A nanobody against a Rhizobiaceae DUF4426 domain-containing protein

The starting design was a nanobody that laid all three of its CDR loops across the strands of a DUF4426 domain-containing protein from Rhizobiaceae. Every structure here was computed, and every verdict on binding rests on a calculated score for the interface rather than on an experiment.

Target sequence: MRAVTTGLAILLLAASSPVHAAERLYCAAADEVLRLSIESDISASDKGKLVNFRGVVGIKDEKVPPAFRHLRFDTPVLAQQSMNDQELRLQLSSHLQDKQLVGSFELTIFVTSTRKNERFQGNYDIRISTSPDNKTPRDIVLSHGASVVCDLH

Starting nanobody: QVQLQESGGGLVQPGGSLRLSCAASGFTLSVYGMSWVRQAPGEGREWVSYINPFGSRIYYADSVKGRFTIARDNVKNTLYLLMDSLKSDDTAVYYCARQNSLFIFTDFRGNADVWGQGTQVTVSS

Folding the sequences together gives this model.
């Protein structure tokens, strides 16, 4: 019987040490309608899956209810992602609620790169809809698209 | 109106500690990267620390690394600088600044667009 240890199996459980180097993603926009920041780590072990995904958006448009003007979101909001050397696509979707006020938040990002500087450029599209309650049909209170830039390192 | 107001400065002996606060009004702190910058008498401004909107990326100048801690409290809309092991070289007016840069990793020392009025820190023996 060798003094082999299942302790190696403890394994990557030792949780105190990340075992992979991941690239990082940042996306940002700032214009007359909103300020957007997104960051994420990129998992090398899971073929570019975004992990620790986070975002914030501050909306300046007064047609959006105050309760929905400052949104923070993370990985559950990321509905779809695709990424390769030439392009990055993100689709975010979330339910919004403040007391009786309900709504939806949709954000898409589509950017492309030439590989020269690890910079991607393109557009975001945001849509926010609201209703005073769960019974009234929702109205679109913001539908806007503008420039966004992403860096991949 | 958009404003930053620092407080918490004072006179302290070498090796002492201080906590600076920076209260933001007129805007939501959580959507901006924020910096601390200091200026000693007769000298230029020296960048001290940066924290991104998420609190997940934090950078320090080599001169303060290991002694200073930047933090943010989005509920109170306030930025902090905890300063430990203070030295006479830390004597300066400390400013908080709102960063206008779009990119966190490559331009976190970029142009600030809102500045506080500053709070004096004096480390004297």
């Amino acid at each position: 019987m060798r003094a082999v240890t299942t302790g190696l199996a403890i394994l990557l459980l030792a949780a105190s040490s990340p075992v992979h180097a991941a690239e990082r993603l940042y996306c940002a926009a700032a214009d007359e309608v909103l300020r957007l920041s997104i960051e994420s780590d990129i998992s090398a072990s899971d073929k570019g899956k975004l992990v620790n995904f986070r975002g914030v958006v501050g909306i300046k448009d007064e047609k959006v209810p105050p309760a929905f003007r400052h949104l923070r979101f993370d990985t559950p909001v990321l509905a779809q992602q695709s990424m390769n050397d030439q392009e990055l696509r993100l689709q975010l979707s979330s339910h919004l609620q403040d007391k009786q006020l309900v709504g939806s938040f949709e954000l898409t990002i589509f950017v492309t790169s030439t590989r020269k500087n690890e910079r991607f450029q393109g557009n975001y599209d945001i849509r926010i809809s609201t209703s005073p309650d769960n019974k009234t049909p929702r109205d679109i209170v913001l539908s806007h698209g503008a420039s966004v830039v992403c860096d991949l390192h | 109106q958009v404003q930053l107001q620092e407080s918490g400065g004072g006179l302290v002996q070498p090796g002492g500690s201080l906590r600076l606060s920076c209260a933001a009004s007129g805007f939501t702190l959580s959507v901006y990267g924020m910096s601390w910058v200091r200026q000693a008498p007769g000298e230029g401004r020296e960048w001290v620390s940066y924290i991104n909107p998420f609190g997940s990326r934090i950078y320090y100048a080599d001169s303060v690394k290991g002694r200073f801690t930047i933090a943010r409290d989005n509920v109170k809309n306030t930025l902090y600088l905890l300063m430990d092991s203070l030295k006479s070289d830390d004597t300066a007016v400390y400013y908080c600044a709102r960063q206008n840069s779009l990119f966190i990793f490559t331009d976190f020392r970029g142009n600030a667009d809102v500045w506080g009025q500053g709070t004096q820190v004096t480390v004297s023996s």

Numbering runs sequentially along each chain, not by an antibody scheme. In CDR1, Thr28 hydrogen-bonded to target His70, Val31 rested on target Val56, and Tyr32 lay against target Arg35. In CDR2, Phe54 covered target Ser37, Ile38, Glu39, Arg54, Gly55 and Val56, while Asn52 and Ser56 hydrogen-bonded to that glutamate. CDR3 made backbone hydrogen bonds to target Arg35 through Asn100 and Ser101, then spread Leu102, Phe103, Ile104 and Phe105 over a surface that included target Tyr26, Ala28 and Val149.

The first candidate, Thr28His in CDR1, outperformed the starting design in silico. The histidine still lay against target His70 but lacked the threonine's hydrogen bond, and binder Ser30 bonded to His70 instead. That rearrangement may explain the gain, and His28 was carried forward.

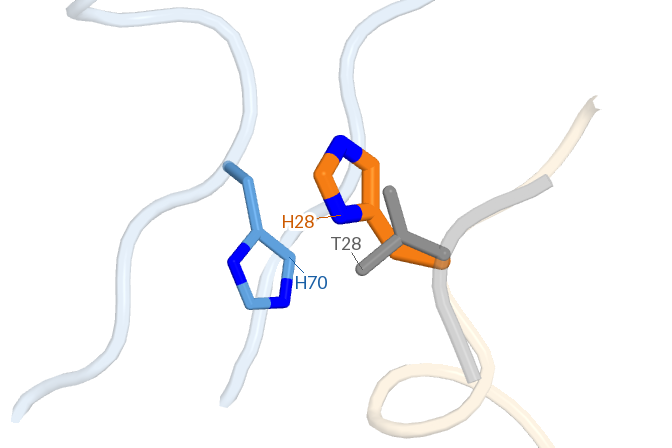
Thr28His beside target His70, with the old side chain in gray, the new one in orange and the target in blue. Throughout, dashed lines are the polar contacts of just the one model drawn; the discussion ignores those that don't recur across predictions.

Ser30Glu, two residues along, was predicted to boost binding further. The glutamate kept the hydrogen bond to target His70, packed against target Val56 and His70, and formed a salt bridge with target Arg72. Binder His28 also gained a hydrogen bond to His70. Longer reach and a complementary charge probably both helped, and Glu30 joined the best design so far.

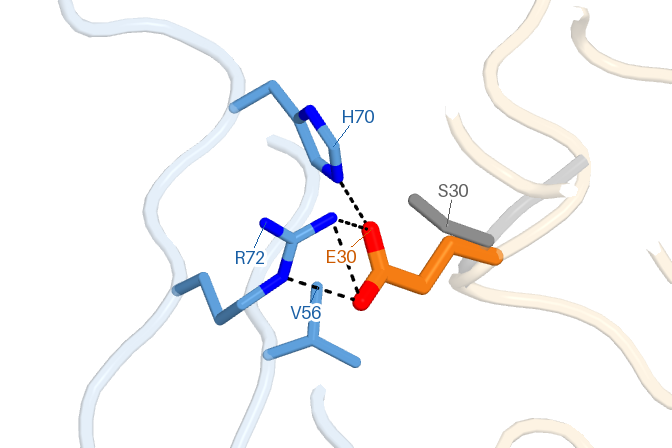
Ser30Glu with target Val56, His70 and Arg72.

Leu102Pro in CDR3 left predicted binding about the same. Leucine had spanned target Ala28, Ala29 and Ala30, whereas proline missed Ala29, and binder Ser101 lost its backbone hydrogen bond to target Arg35. A new contact between binder Phe103 and target Val149 may have offset those losses. Leucine stayed.

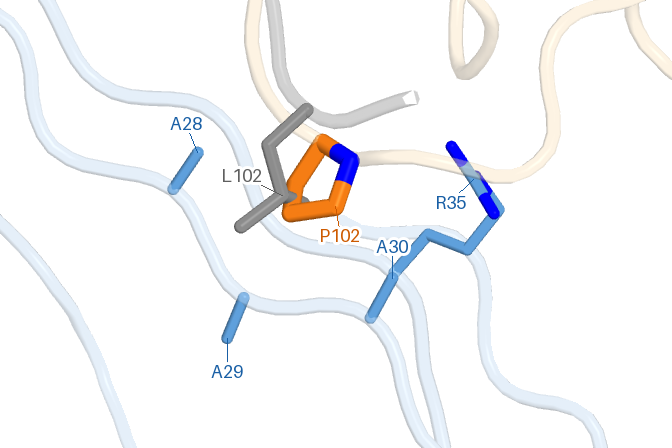
Leu102Pro with target Ala28, Ala29, Ala30 and Arg35.

Pro53Leu in CDR2 was far inferior by the score. The proline had sat against target Ser37, and with leucine the nanobody could not be placed reliably, so there were no new contacts to interpret. Perhaps the rigid ring had shaped the loop that presented binder Phe54.

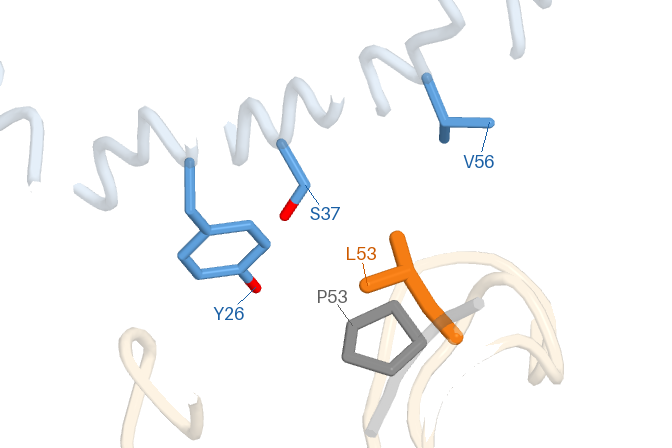
Pro53Leu with target Tyr26, Ser37 and Val56.

Next door, Phe54His was predicted to impair binding severely. Histidine made a hydrogen bond to target Ser37 but lost the phenylalanine's contacts with target Ile38 and Val56. A polar bond was apparently poor compensation for covering those nonpolar residues, and the mutation was dropped.

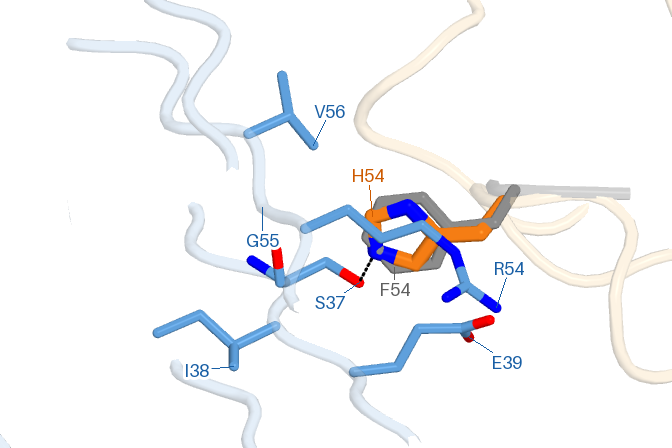
Phe54His over target Ser37 to Glu39 and Arg54 to Val56.

Ser56His, also in CDR2, underperformed the best design so far by a wide margin in silico. The serine's hydrogen bond to target Glu39 disappeared, and the larger ring leaned on target Arg54 instead. Binder Asn52 picked up a bond to Glu39, but that seemed no substitute for a small hydroxyl at position 56.

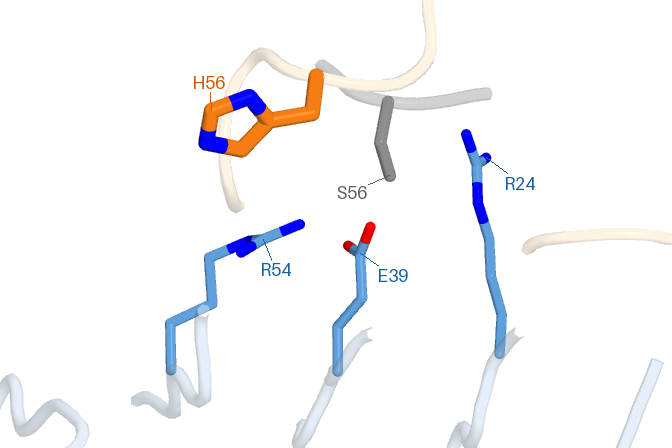
Ser56His with target Arg24, Glu39 and Arg54.

Ser56Lys was predicted to diminish binding sharply as well. Although lysine can pair with a glutamate, here it merely lay against target Glu39 and brought its positive charge close to target Arg54. Repulsion may have added to the cost, but what both replacements shared was extra bulk and a lost hydrogen bond. Ser56 was retained.

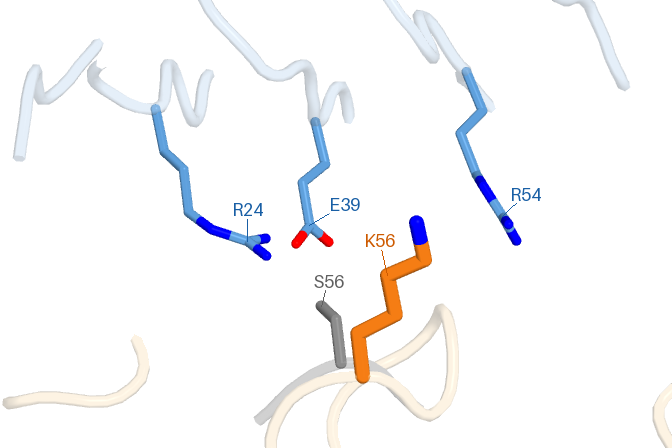
Ser56Lys with target Arg24, Glu39 and Arg54.

In CDR3, Phe103Met came out about level by the score. In the best design so far the ring rested on target Tyr26 and Ala28, while the methionine found no lasting partner. Binder Arg57 gained a salt bridge to target Asp151, which may have balanced the lost packing. The mutation was not kept.

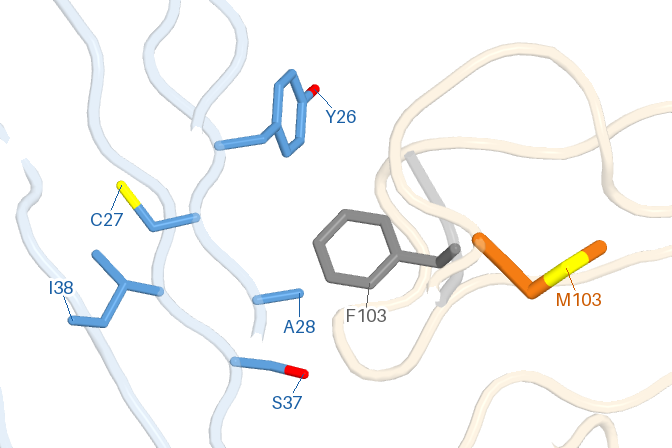
Phe103Met with target Tyr26, Cys27, Ala28, Ser37 and Ile38.

The charge reversal Glu30Lys was predicted to impair binding greatly, and it yielded no trustworthy pose. Glutamate had paired with target Arg72 and hydrogen-bonded to target His70, and a lysine in its place would presumably face a like charge. That reading fitted the order seen here, with the acid ahead of neutral serine and well ahead of the base. Glu30 stayed.

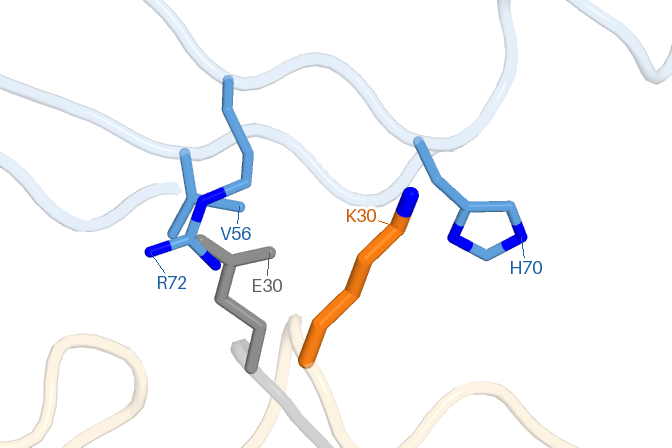
Glu30Lys with target Val56, His70 and Arg72.

Phe54Met made little difference in silico. Methionine covered the same target patch as the ring except for Val56, and binder Ile104 gained a backbone hydrogen bond to target Arg119. Unlike histidine, it was nonpolar and still reached target Ile38, which suggested that hydrophobic bulk mattered more here than aromaticity. Phenylalanine remained in place.

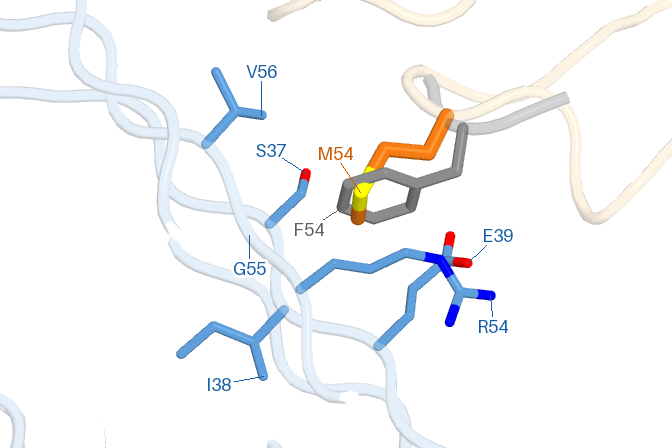
Phe54Met over target Ser37 to Glu39 and Arg54 to Val56.

The Phe103Ile candidate roughly matched the best design so far by the score and was set aside. Like methionine at this position, isoleucine let go of target Tyr26 and Ala28, and the salt bridge between binder Arg57 and target Asp151 appeared again. The ring's packing therefore looked either minor or easily compensated.

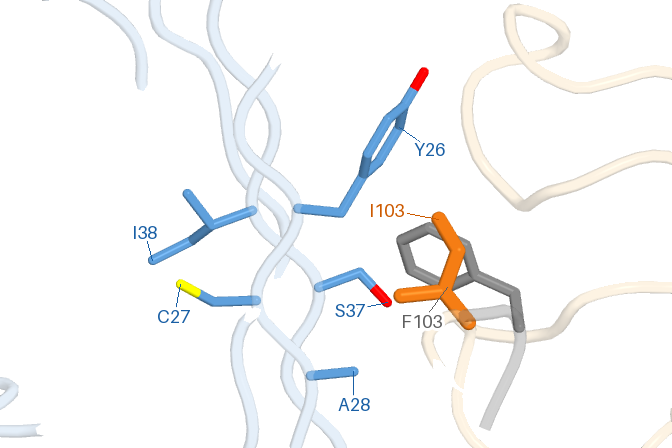
Phe103Ile with target Tyr26, Cys27, Ala28, Ser37 and Ile38.

Back in CDR1, Val31Leu was predicted to improve binding. Leucine preserved the backbone hydrogen bond to target Arg35 and the contact with target Val56. It no longer packed against Arg35, but extended to target Val57, Gly58 and His70. The longer side chain seemed to fill space that valine could not reach, and this candidate became the best design so far.

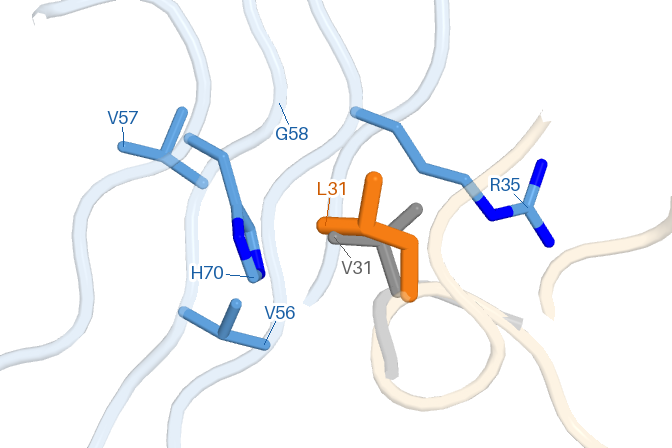
Val31Leu with target Arg35, Val56, Val57, Gly58 and His70.

On that background, Phe105Tyr in CDR3 had no appreciable effect on predicted binding. Either ring lay against target Arg119, and the added hydroxyl made no hydrogen bond to the target. Binder Leu31 slipped off target His70 and binder Phe54 off target Val56, at no evident cost. Phe105 was kept.

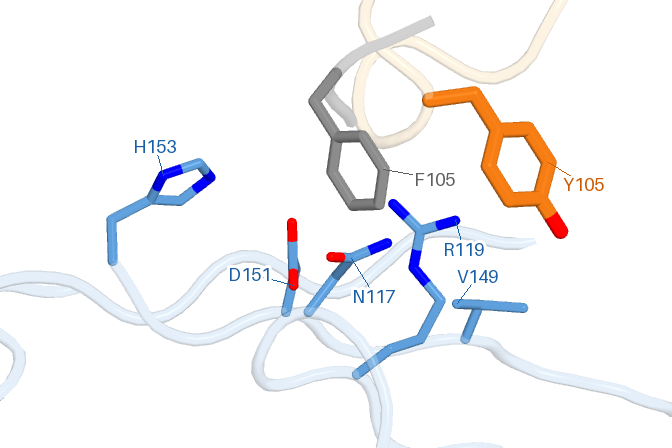
Phe105Tyr with target Asn117, Arg119, Val149, Asp151 and His153.

Gln99His, near the start of CDR3, was inferior by the score and was discarded. Both side chains only grazed target Arg35. Binder Leu31 lost its contact with target His70, but the previous candidate had tolerated the same loss, so the contacts did not really account for this result.

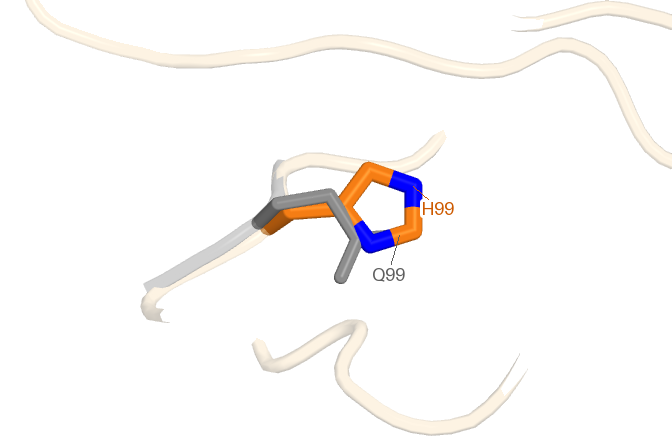
Gln99His, with no target residue near enough to be drawn.

Ile104Phe in CDR3 underperformed in silico. Isoleucine had nestled against target Tyr26 and Val149, whereas phenylalanine held no persistent contact with the target. The larger, flat ring probably could not settle where the branched side chain had, and isoleucine stayed.

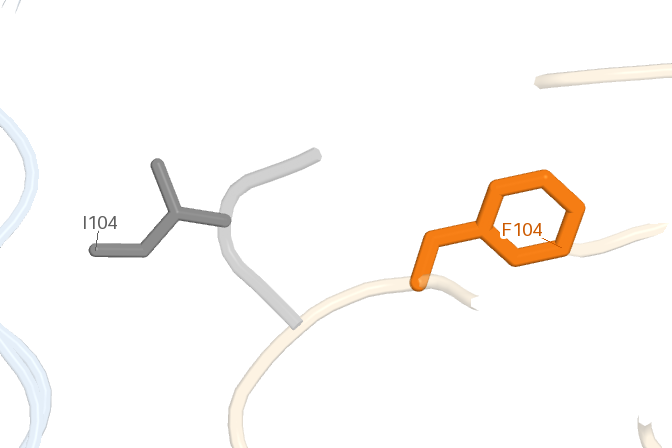
Ile104Phe, with the old binder laid onto the new pose and no target residue near enough to be drawn.

Leu102Tyr was predicted to diminish binding and was not adopted. Tyrosine touched target Ala29 and Ala30 but no longer Ala28. Binder Leu31 and Ser101 both lost their backbone hydrogen bonds to target Arg35, and binder Ile104 came away from target Val149. Since compact proline had been tolerated here, the likeliest reading was that a bulky ring on these alanines displaced other parts of the interface.

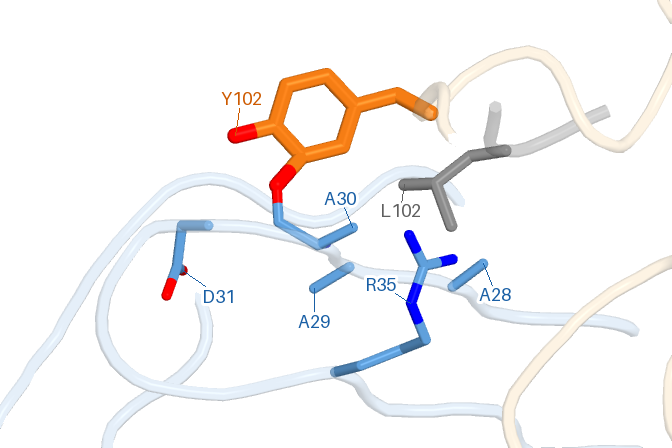
Leu102Tyr with target Ala28, Ala29, Ala30, Asp31 and Arg35.

The best design overall carried Thr28His, Ser30Glu and Val31Leu, all in CDR1. It far outperformed the starting nanobody in silico, although its interface was modelled with only moderate confidence.

Final nanobody: QVQLQESGGGLVQPGGSLRLSCAASGFHLELYGMSWVRQAPGEGREWVSYINPFGSRIYYADSVKGRFTIARDNVKNTLYLLMDSLKSDDTAVYYCARQNSLFIFTDFRGNADVWGQGTQVTVSS

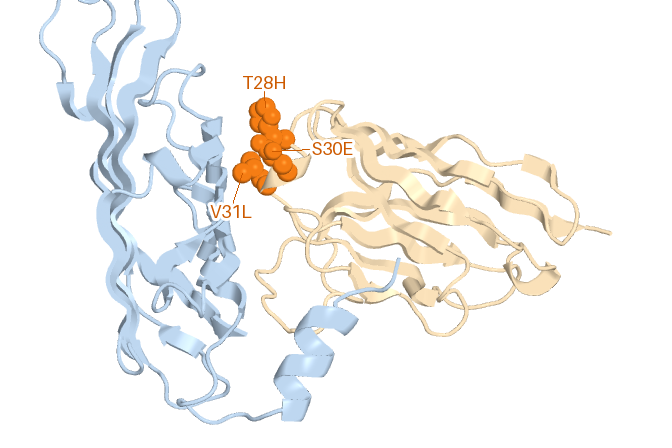
The whole final complex, with the target in pale blue, the binder in pale orange and the side chains that differ from the start as orange spheres.

For this target, the predictions favored a CDR1 gathered around target Val56, His70 and Arg72. That meant histidine at binder position 28 against His70, glutamate at 30 to pair with Arg72, and leucine at 31 to lie along the strand from Val56 to Gly58. In CDR2 they favored proline at 53, a large nonpolar side chain such as phenylalanine or methionine at 54, and a small serine at 56 to hydrogen-bond with target Glu39. In CDR3 they favored glutamine at 99, leucine or proline at 102 over the target's alanines, and isoleucine at 104 against target Tyr26 and Val149, with the loop held to target Arg35 by backbone hydrogen bonding. Binder positions 103 and 105 were more forgiving of the replacements tried.

The changes to avoid, on these predictions, were a positive charge at binder position 30, leucine at 53, histidine at 54 or 99, a bulky or basic residue at 56, and large aromatic rings at 102 and 104.